A glutamate on a helix of the target, a DUF2384 domain-containing protein from Actinomycetes, sits amid a site that mixes acidic and hydrophobic side chains. The binder is a 121-residue nanobody, followed here through a ranked series of variants. All structures and binding effects are computed predictions, and nothing has been measured.

Target sequence: MTNRTALESEQRPGLRAYEDSVRSTLPEVVTKLREILGVRLVAYIGNVKSTQPVATWASGQRSPGEVDADRLRLAFQIAGLLRERYSATTVQSWFKGMNPALGDIAPARVLRESDPVEVGTDLLAAAKSFAFVG

Starting nanobody: EVQLVESGGGVVQPGGSLRLSCAASGFDLAVYGMSWVRQAPGKGPEWVSSIGLASSRTLYADSVKGRFTISRDNSKNTLYLQMNSLRPEDTALYYCARPRSFGPNGRSSVSSQGTLVTVSS

Predicted starting complex, target first:
Amino acid sequence: MTNRTALESEQRPGLRAYEDSVRSTLPEVVTKLREILGVRLVAYIGNVKSTQPVATWASGQRSPGEVDADRLRLAFQIAGLLRERYSATTVQSWFKGMNPALGDIAPARVLRESDPVEVGTDLLAAAKSFAFVG
Amino acid sequence: EVQLVESGGGVVQPGGSLRLSCAASGFDLAVYGMSWVRQAPGKGPEWVSSIGLASSRTLYADSVKGRFTISRDNSKNTLYLQMNSLRPEDTALYYCARPRSFGPNGRSSVSSQGTLVTVSS
């Protein structure tokens, strides 16, 4: 007999954000992500030079490439995790600011310049540290 | 063109030290985790060490803990492996890799050709 049931429902930080990232369509991900991060930061993470492509992704008229879509889903999971504790303004600052847990590189830069499969563990660990370890 | 080029191998006596270098070109080392892998004669590849995006985020195979140190210098786009207290069983071809995930189980997207380290009396 384990007492994990109450613990799991109350102390599974980031689980909702993960589930939302898997269940949501890419247009839904982009729509919600730009509400949290603003359209310019979404464009940066999505590796485009202007904000117009973000609007077409959100409407479903066009799709980003597969790797860029993976970046956007990972960003959405991270942003959702951070929103459990912080305002959208603070979440945006976290994405833009140099992060010691990432070798003094901004999380948005890591997302833009790396394969999300290669760096996802480091990014999620840094986000969890910020959100749940003071 | 994405490349990793290693150097620093050679012949050393037991108890000696060597420092391996792995210069990256075509990508920014700072935004990737990196690994060292070795392959002894007649054996398969063996993961040696990994370093995360933060230089303090490191892992080591049990066989090298306390003797080997992985590090990076992002300003030089270079990965290092300091190997101290070398033993004959450390004899292998050593290469660096950009793995797809942090830790021993990551498949590499890029790897170097390898540099031979021979530890013999």
């Amino acid at each position: 007999m384990t007492n994990r049931t109450a613990l799991e429902s109350e102390q599974r930080p980031g689980l909702r954000a993960y589930e939302d990232s898997v269940r949501s369509t890419l247009p839904e991900v982009v729509t919600k992500l730009r509400e949290i991060l603003g359209v310019r930061l979404v464009a940066y993470i999505g590796n485009v030079k202007s904000t117009q492509p973000v609007a077409t992704w959100a409407s479903g008229q066009r799709s980003p490439g597969e790797v860029d879509a993976d970046r956007l889903r990972l960003a959405f999971q991270i942003a959702g995790l951070l929103r459990e504790r912080y305002s959208a303004t603070t979440v945006q600052s976290w994405f833009k600011g140099m992060n010691p847990a990432l070798g003094d590189i901004a999380p948005a830069r890591v997302l833009r310049e790396s394969d999300p499969v290669e760096v996802g563990t480091d990014l999620l660990a840094a986000a969890k540290s910020f959100a749940f370890v003071g | 063109e994405v490349q990793l080029v290693e150097s620093g191998g050679g012949v050393v006596q037991p108890g000696g030290s060597l420092r391996l270098s792995c210069a990256a070109s075509g990508f920014d080392l700072a935004v990737y985790g990196m690994s060292w892998v070795r392959q002894a004669p007649g054996k398969g590849p063996e993961w040696v060490s990994s370093i995360g995006l933060a230089s303090s985020r490191t892992l080591y195979a049990d066989s090298v803990k306390g003797r080997f140190t992985i590090s990076r210098d992002n300003s030089k786009n270079t990965l290092y492996l300091q190997m101290n207290s070398l033993r004959p069983e450390d004899t292998a071809l050593y290469y660096c890799a950009r793995p797809r995930s942090f830790g021993p189980n990551g498949r590499s997207s890029v790897s170097s050709q390898g540099t031979l380290v021979t530890v013999s009396s």

Numbering runs sequentially along each chain, without an antibody scheme. The glutamate is target E118, which initially meets binder Y32, R98 and S109. Binder L53 and R57 engage another acid, target D122. Each round mutates the working design, meaning the best one so far.

Round 1 tries R57S, and the prediction is a major setback. Binder R57, in CDR2, forms a salt bridge with target D122. Serine has neither the charge nor the reach to replace it, which probably explains why the variant has no reliable modelled placement.

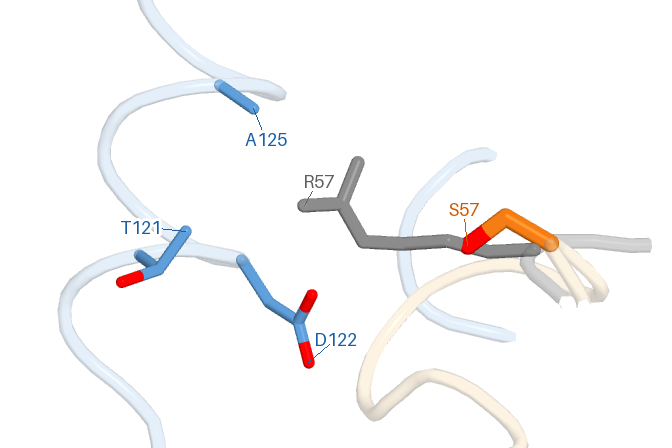
R57S overlaid on the earlier pose, with the old side chain gray, the new one orange and target T121, D122 and A125 blue. Each close-up shows one of several predicted models, with close polar atoms joined by dashes; some don't hold up in repeat predictions, and the text doesn't count them.

With Y32L+P99Y in round 2, the working design is expected to remain much the better binder. Binder Y32 lies against target S114 and E118, while P99 only grazes E118. The variant's placement is uncertain, and either the lost ring or the added bulk could be responsible.

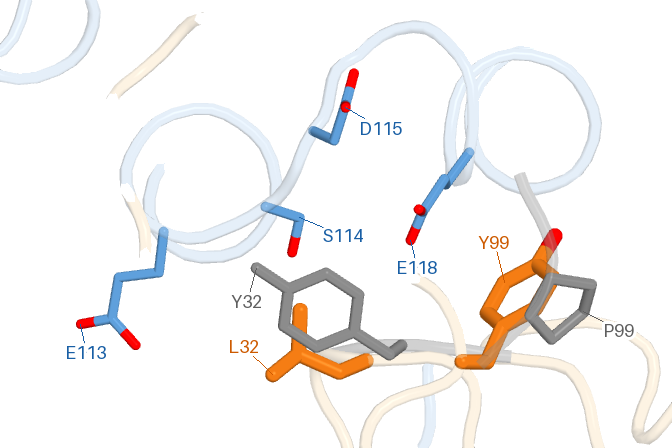
Y32L+P99Y beside target E113, S114, D115 and E118.

Round 3, L53W+R100Q, returns severely impaired predicted binding. Binder L53 nestles among target L102, V110 and D122, whereas R100 just brushes V117 and E118. No dependable complex emerges. Tryptophan may be too large for the leucine's space, though the two mutations are not separated.

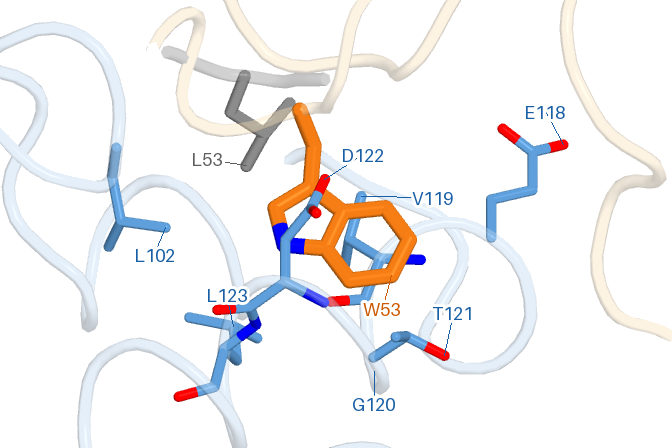
L53W on the earlier pose, near target L102, V119 and D122.

As far as modelled binding goes, Y32W+R98H in round 4 is highly detrimental. Both binder positions meet target E118, Y32 through packing and R98 through a salt bridge. Histidine is shorter and mostly uncharged, and tryptophan needs more room, so either might account for the unsettled pose.

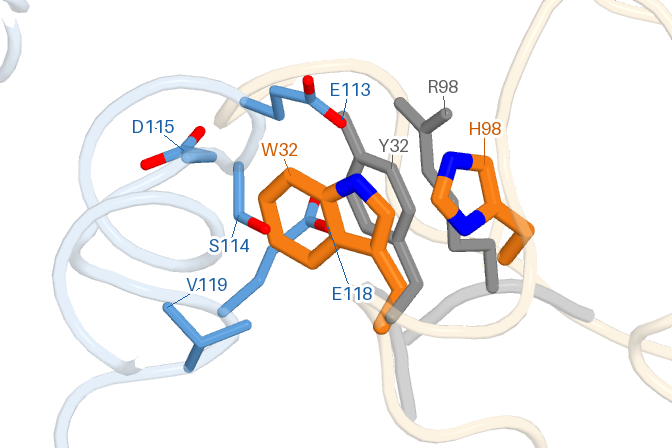
Y32W+R98H on the earlier pose, near target S114 and E118.

In round 5, R100I+S101R is computed to be very harmful to binding. These binder CDR3 residues only skim the target around V117 and E118, so their contacts do not explain why the variant cannot be placed reliably. Offering an arginine near an acid is evidently no guarantee of a gain.

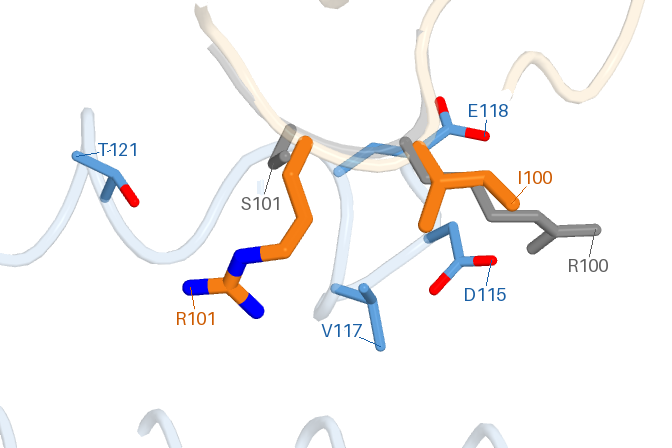
R100I+S101R on the earlier pose, near target V117, E118 and T121.

Round 6 brings V31F+S101G, whose predicted affinity is higher, and it becomes the working design. Binder V31 rested only on target E113, but F31 spreads across I105, R109 and E113 and makes a backbone hydrogen bond to S114. Binder G101 bonds backbone to backbone with target E118, and binder R100 settles against target V117. Meanwhile, binder D28 loses both its salt bridge to target R109 and its unfavorable closeness to E113. The broader ring and the more flexible glycine may each contribute.

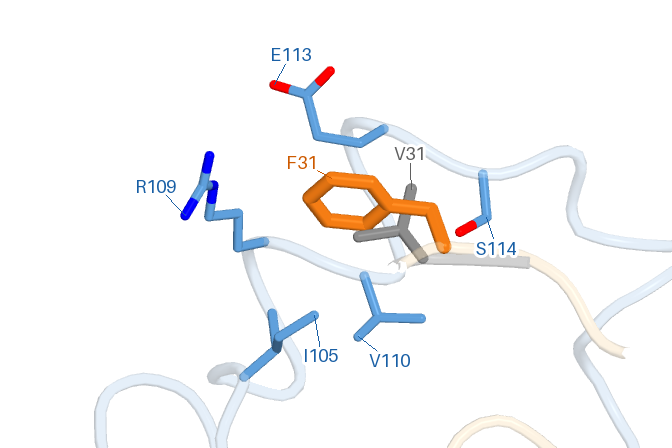
V31F among target I105, R109, E113 and S114.

For F31Y+R100L in round 7, the forecast is a large step back, with no trustworthy pose. Tyrosine adds a hydroxyl to the binder ring by target I105, R109 and E113. Leucine replaces the binder arginine lying on target V117, removing a positive charge near an acidic surface. This pair alone cannot show which matters.

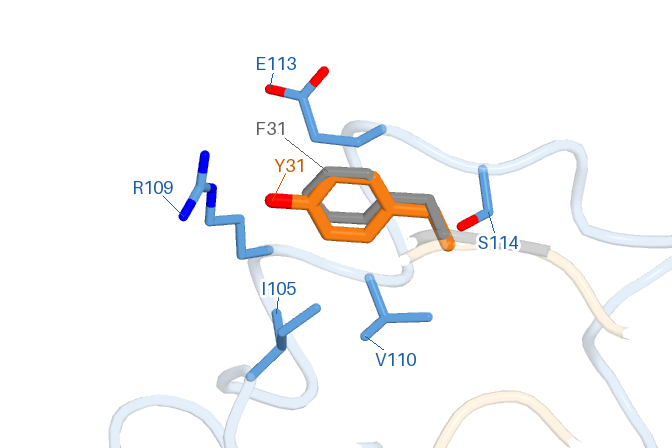
F31Y on the earlier pose, near target I105, R109 and E113.

If F31Q+A54I goes ahead, as in round 8, the working design is predicted to bind far better than the variant. Glutamine gives up the binder's aromatic face at position 31, and isoleucine may crowd the spot where binder A54 meets target A101. The bound arrangement is left unresolved.

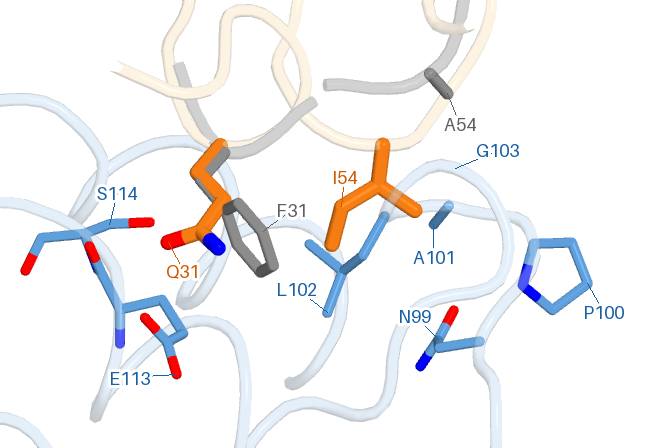
F31Q+A54I on the earlier pose, near target A101, E113 and S114.

The model's answer to F31N in round 9 is greatly weakened binding, without a dependable pose. This lone mutation isolates binder position 31. A short, polar amide presumably cannot cover target I105 and the hydrocarbon portions of R109 and E113 as the ring does.

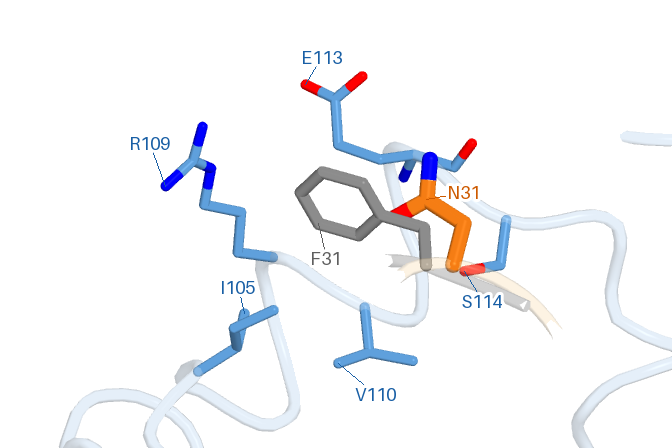
F31N on the earlier pose, near target I105, R109 and E113.

Round 10 tests L53K, which is strongly detrimental to predicted binding. Binder L53 sits against the hydrophobic target residues L102 and V110, and the lysine variant finds no convincing fit. Burying a charge there probably costs more than nearby target D122 can repay.

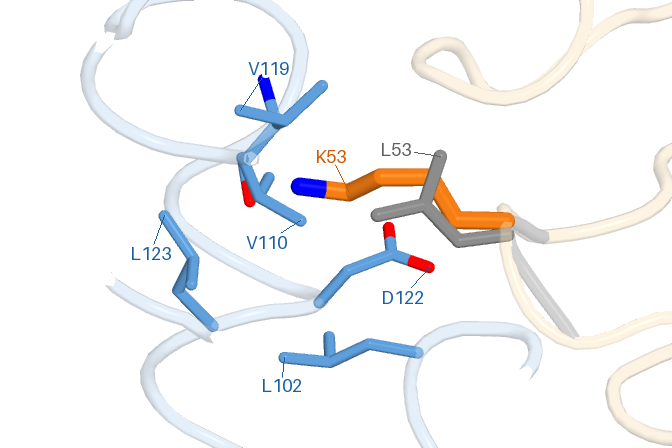
L53K on the earlier pose, among target L102, V110 and D122.

In round 11, P99G+F102Y harms modelled binding. Binder position 99 still only grazes target E118, and Y102 gives up the faint contact F102 had with target T121 and D122. Elsewhere, binder L53 loses its backbone hydrogen bond to target D122, R57 its salt bridge to the same acid, and G101 its backbone bond to target E118. This suggests that peripheral CDR3 residues help position other contacts.

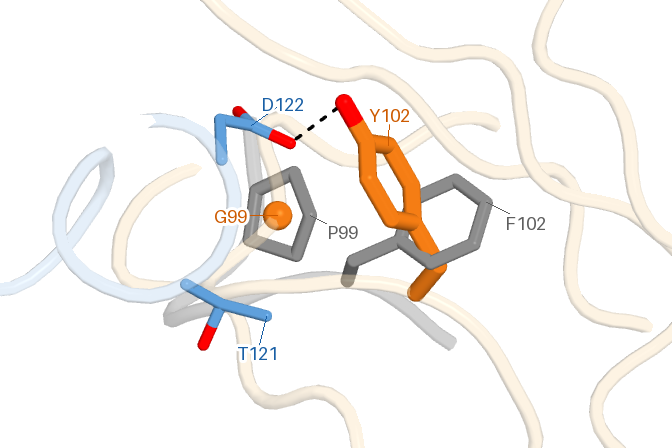
P99G+F102Y beside target T121 and D122.

The G52I variant of round 12 has much lower predicted affinity than the working design. Binder G52 scarcely meets target D122, but it directly precedes L53. A branched side chain may crowd or reshape that loop, although there is no reliable pose to confirm it.

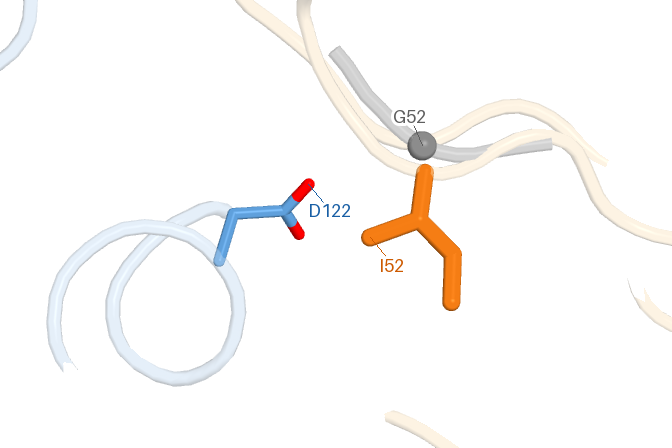
G52I on the earlier pose, beside target D122.

Round 13, G101T, amounts to a predicted setback. The backbone bond from binder G101 to target E118 disappears, and threonine makes no lasting contact in return. The pose shifts, and binder R100 comes off target V117. Glycine likely permits a close approach that threonine, like the original serine, does not.

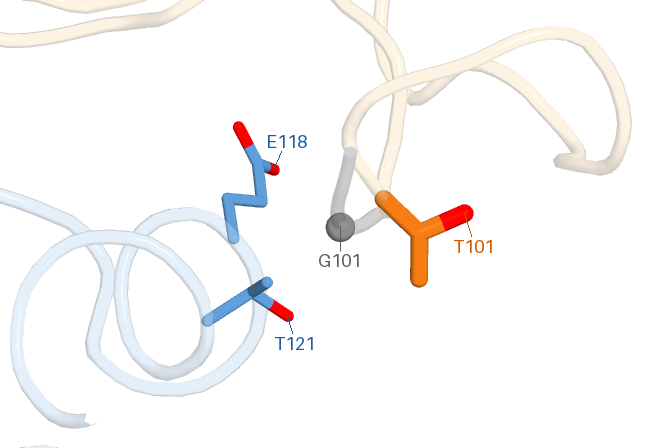
G101T beside target E118 and T121.

With G33P in round 14, the working design is outperformed in the prediction, so the proline is carried forward. Binder G33 had no consistent target contact, whereas P33 presses against target E118. The added packing, perhaps with a stiffer CDR1, seems to outweigh the loss of binder G101's backbone bond to that glutamate.

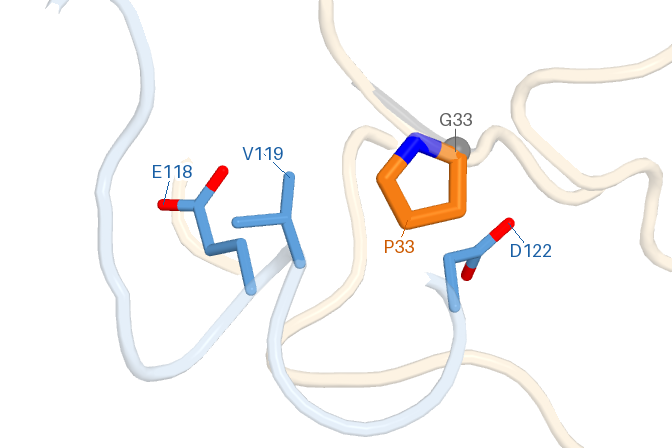
G33P beside target E118, V119 and D122.

Round 15, F31L+P33G, yields sharply impaired computed binding and no credible placement. It removes the binder's proline from target E118 and its aromatic ring from target I105, R109 and E113. Since the round 6 design docks with G33 and differs only at position 31, leucine appears a poor substitute for phenylalanine.

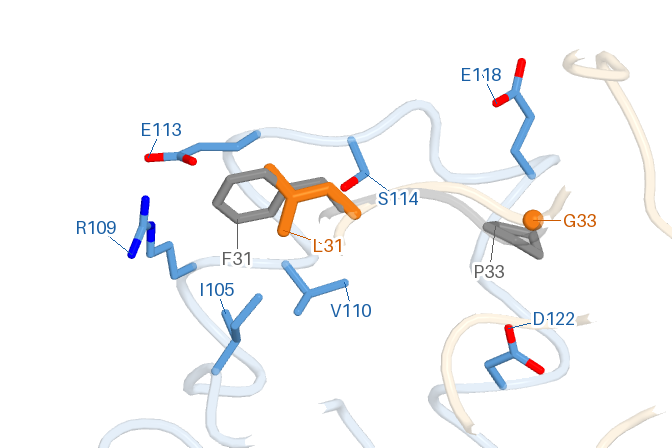
F31L+P33G near target I105, R109, E113 and E118.

In terms of predicted binding, A30K+F31Y in round 16 is beneficial, and both mutations join the working design. Binder K30 lies against target I105, which A30 hardly reached. Binder Y31 contacts target I105, E113 and S114, keeps the backbone bond to S114 and adds a hydrogen bond to R109. Binder P33 and L53 also gain packing against target V119. Neither mutation can take sole credit, but tyrosine clearly fits here, so the round 7 result may reflect R100L or the absence of K30 and P33.

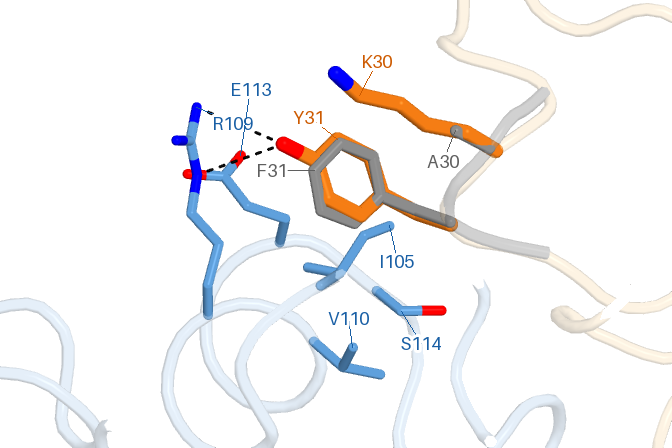
A30K+F31Y among target I105, R109, E113 and S114.

In round 17, Y31Q+A54L is predicted to be severely harmful to binding, and the pose is undetermined. As in round 8, the binder loses its ring at position 31 while gaining bulk beside target A101, so the two effects cannot be told apart.

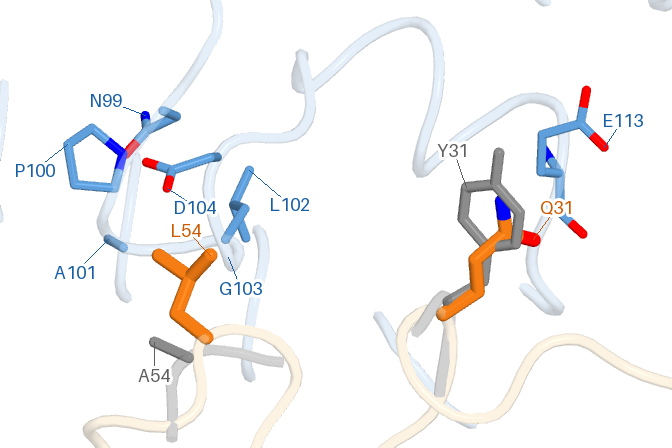
Y31Q+A54L on the earlier pose, near target A101, L102 and E113.

The best design overall comes from round 16. It carries A30K+V31Y+G33P+S101G relative to the start and ranks far above it, with a confidently predicted interface.

Final nanobody: EVQLVESGGGVVQPGGSLRLSCAASGFDLKYYPMSWVRQAPGKGPEWVSSIGLASSRTLYADSVKGRFTISRDNSKNTLYLQMNSLRPEDTALYYCARPRGFGPNGRSSVSSQGTLVTVSS

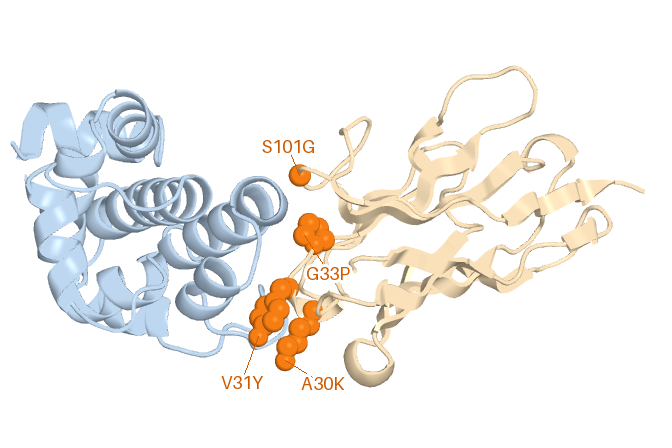
The whole final complex, with the target pale blue, the binder pale orange and side chains that differ from the start as orange spheres.

The predictions favor a binder that pairs target E118 and D122 with arginines, R98 and R57, and packs closely around both acids. Binder Y32, P33 and S109 surround target E118, while a leucine at binder position 53 fits against target L102, V110 and V119. Binder position 31 does best as an aromatic, with tyrosine alongside K30 covering target I105 and hydrogen bonding to R109. In CDR3, the favored design keeps glycine at 101, R100 against target V117 and a backbone hydrogen bond from F102 to target T121.

The predictions argue against a small polar residue or leucine at binder position 31, lysine at 53, branched side chains at 52 or 101, and loss of R57. Enlarging A54 or replacing Y32, R98, P99 or R100 also fares poorly, though that evidence comes only from paired mutations.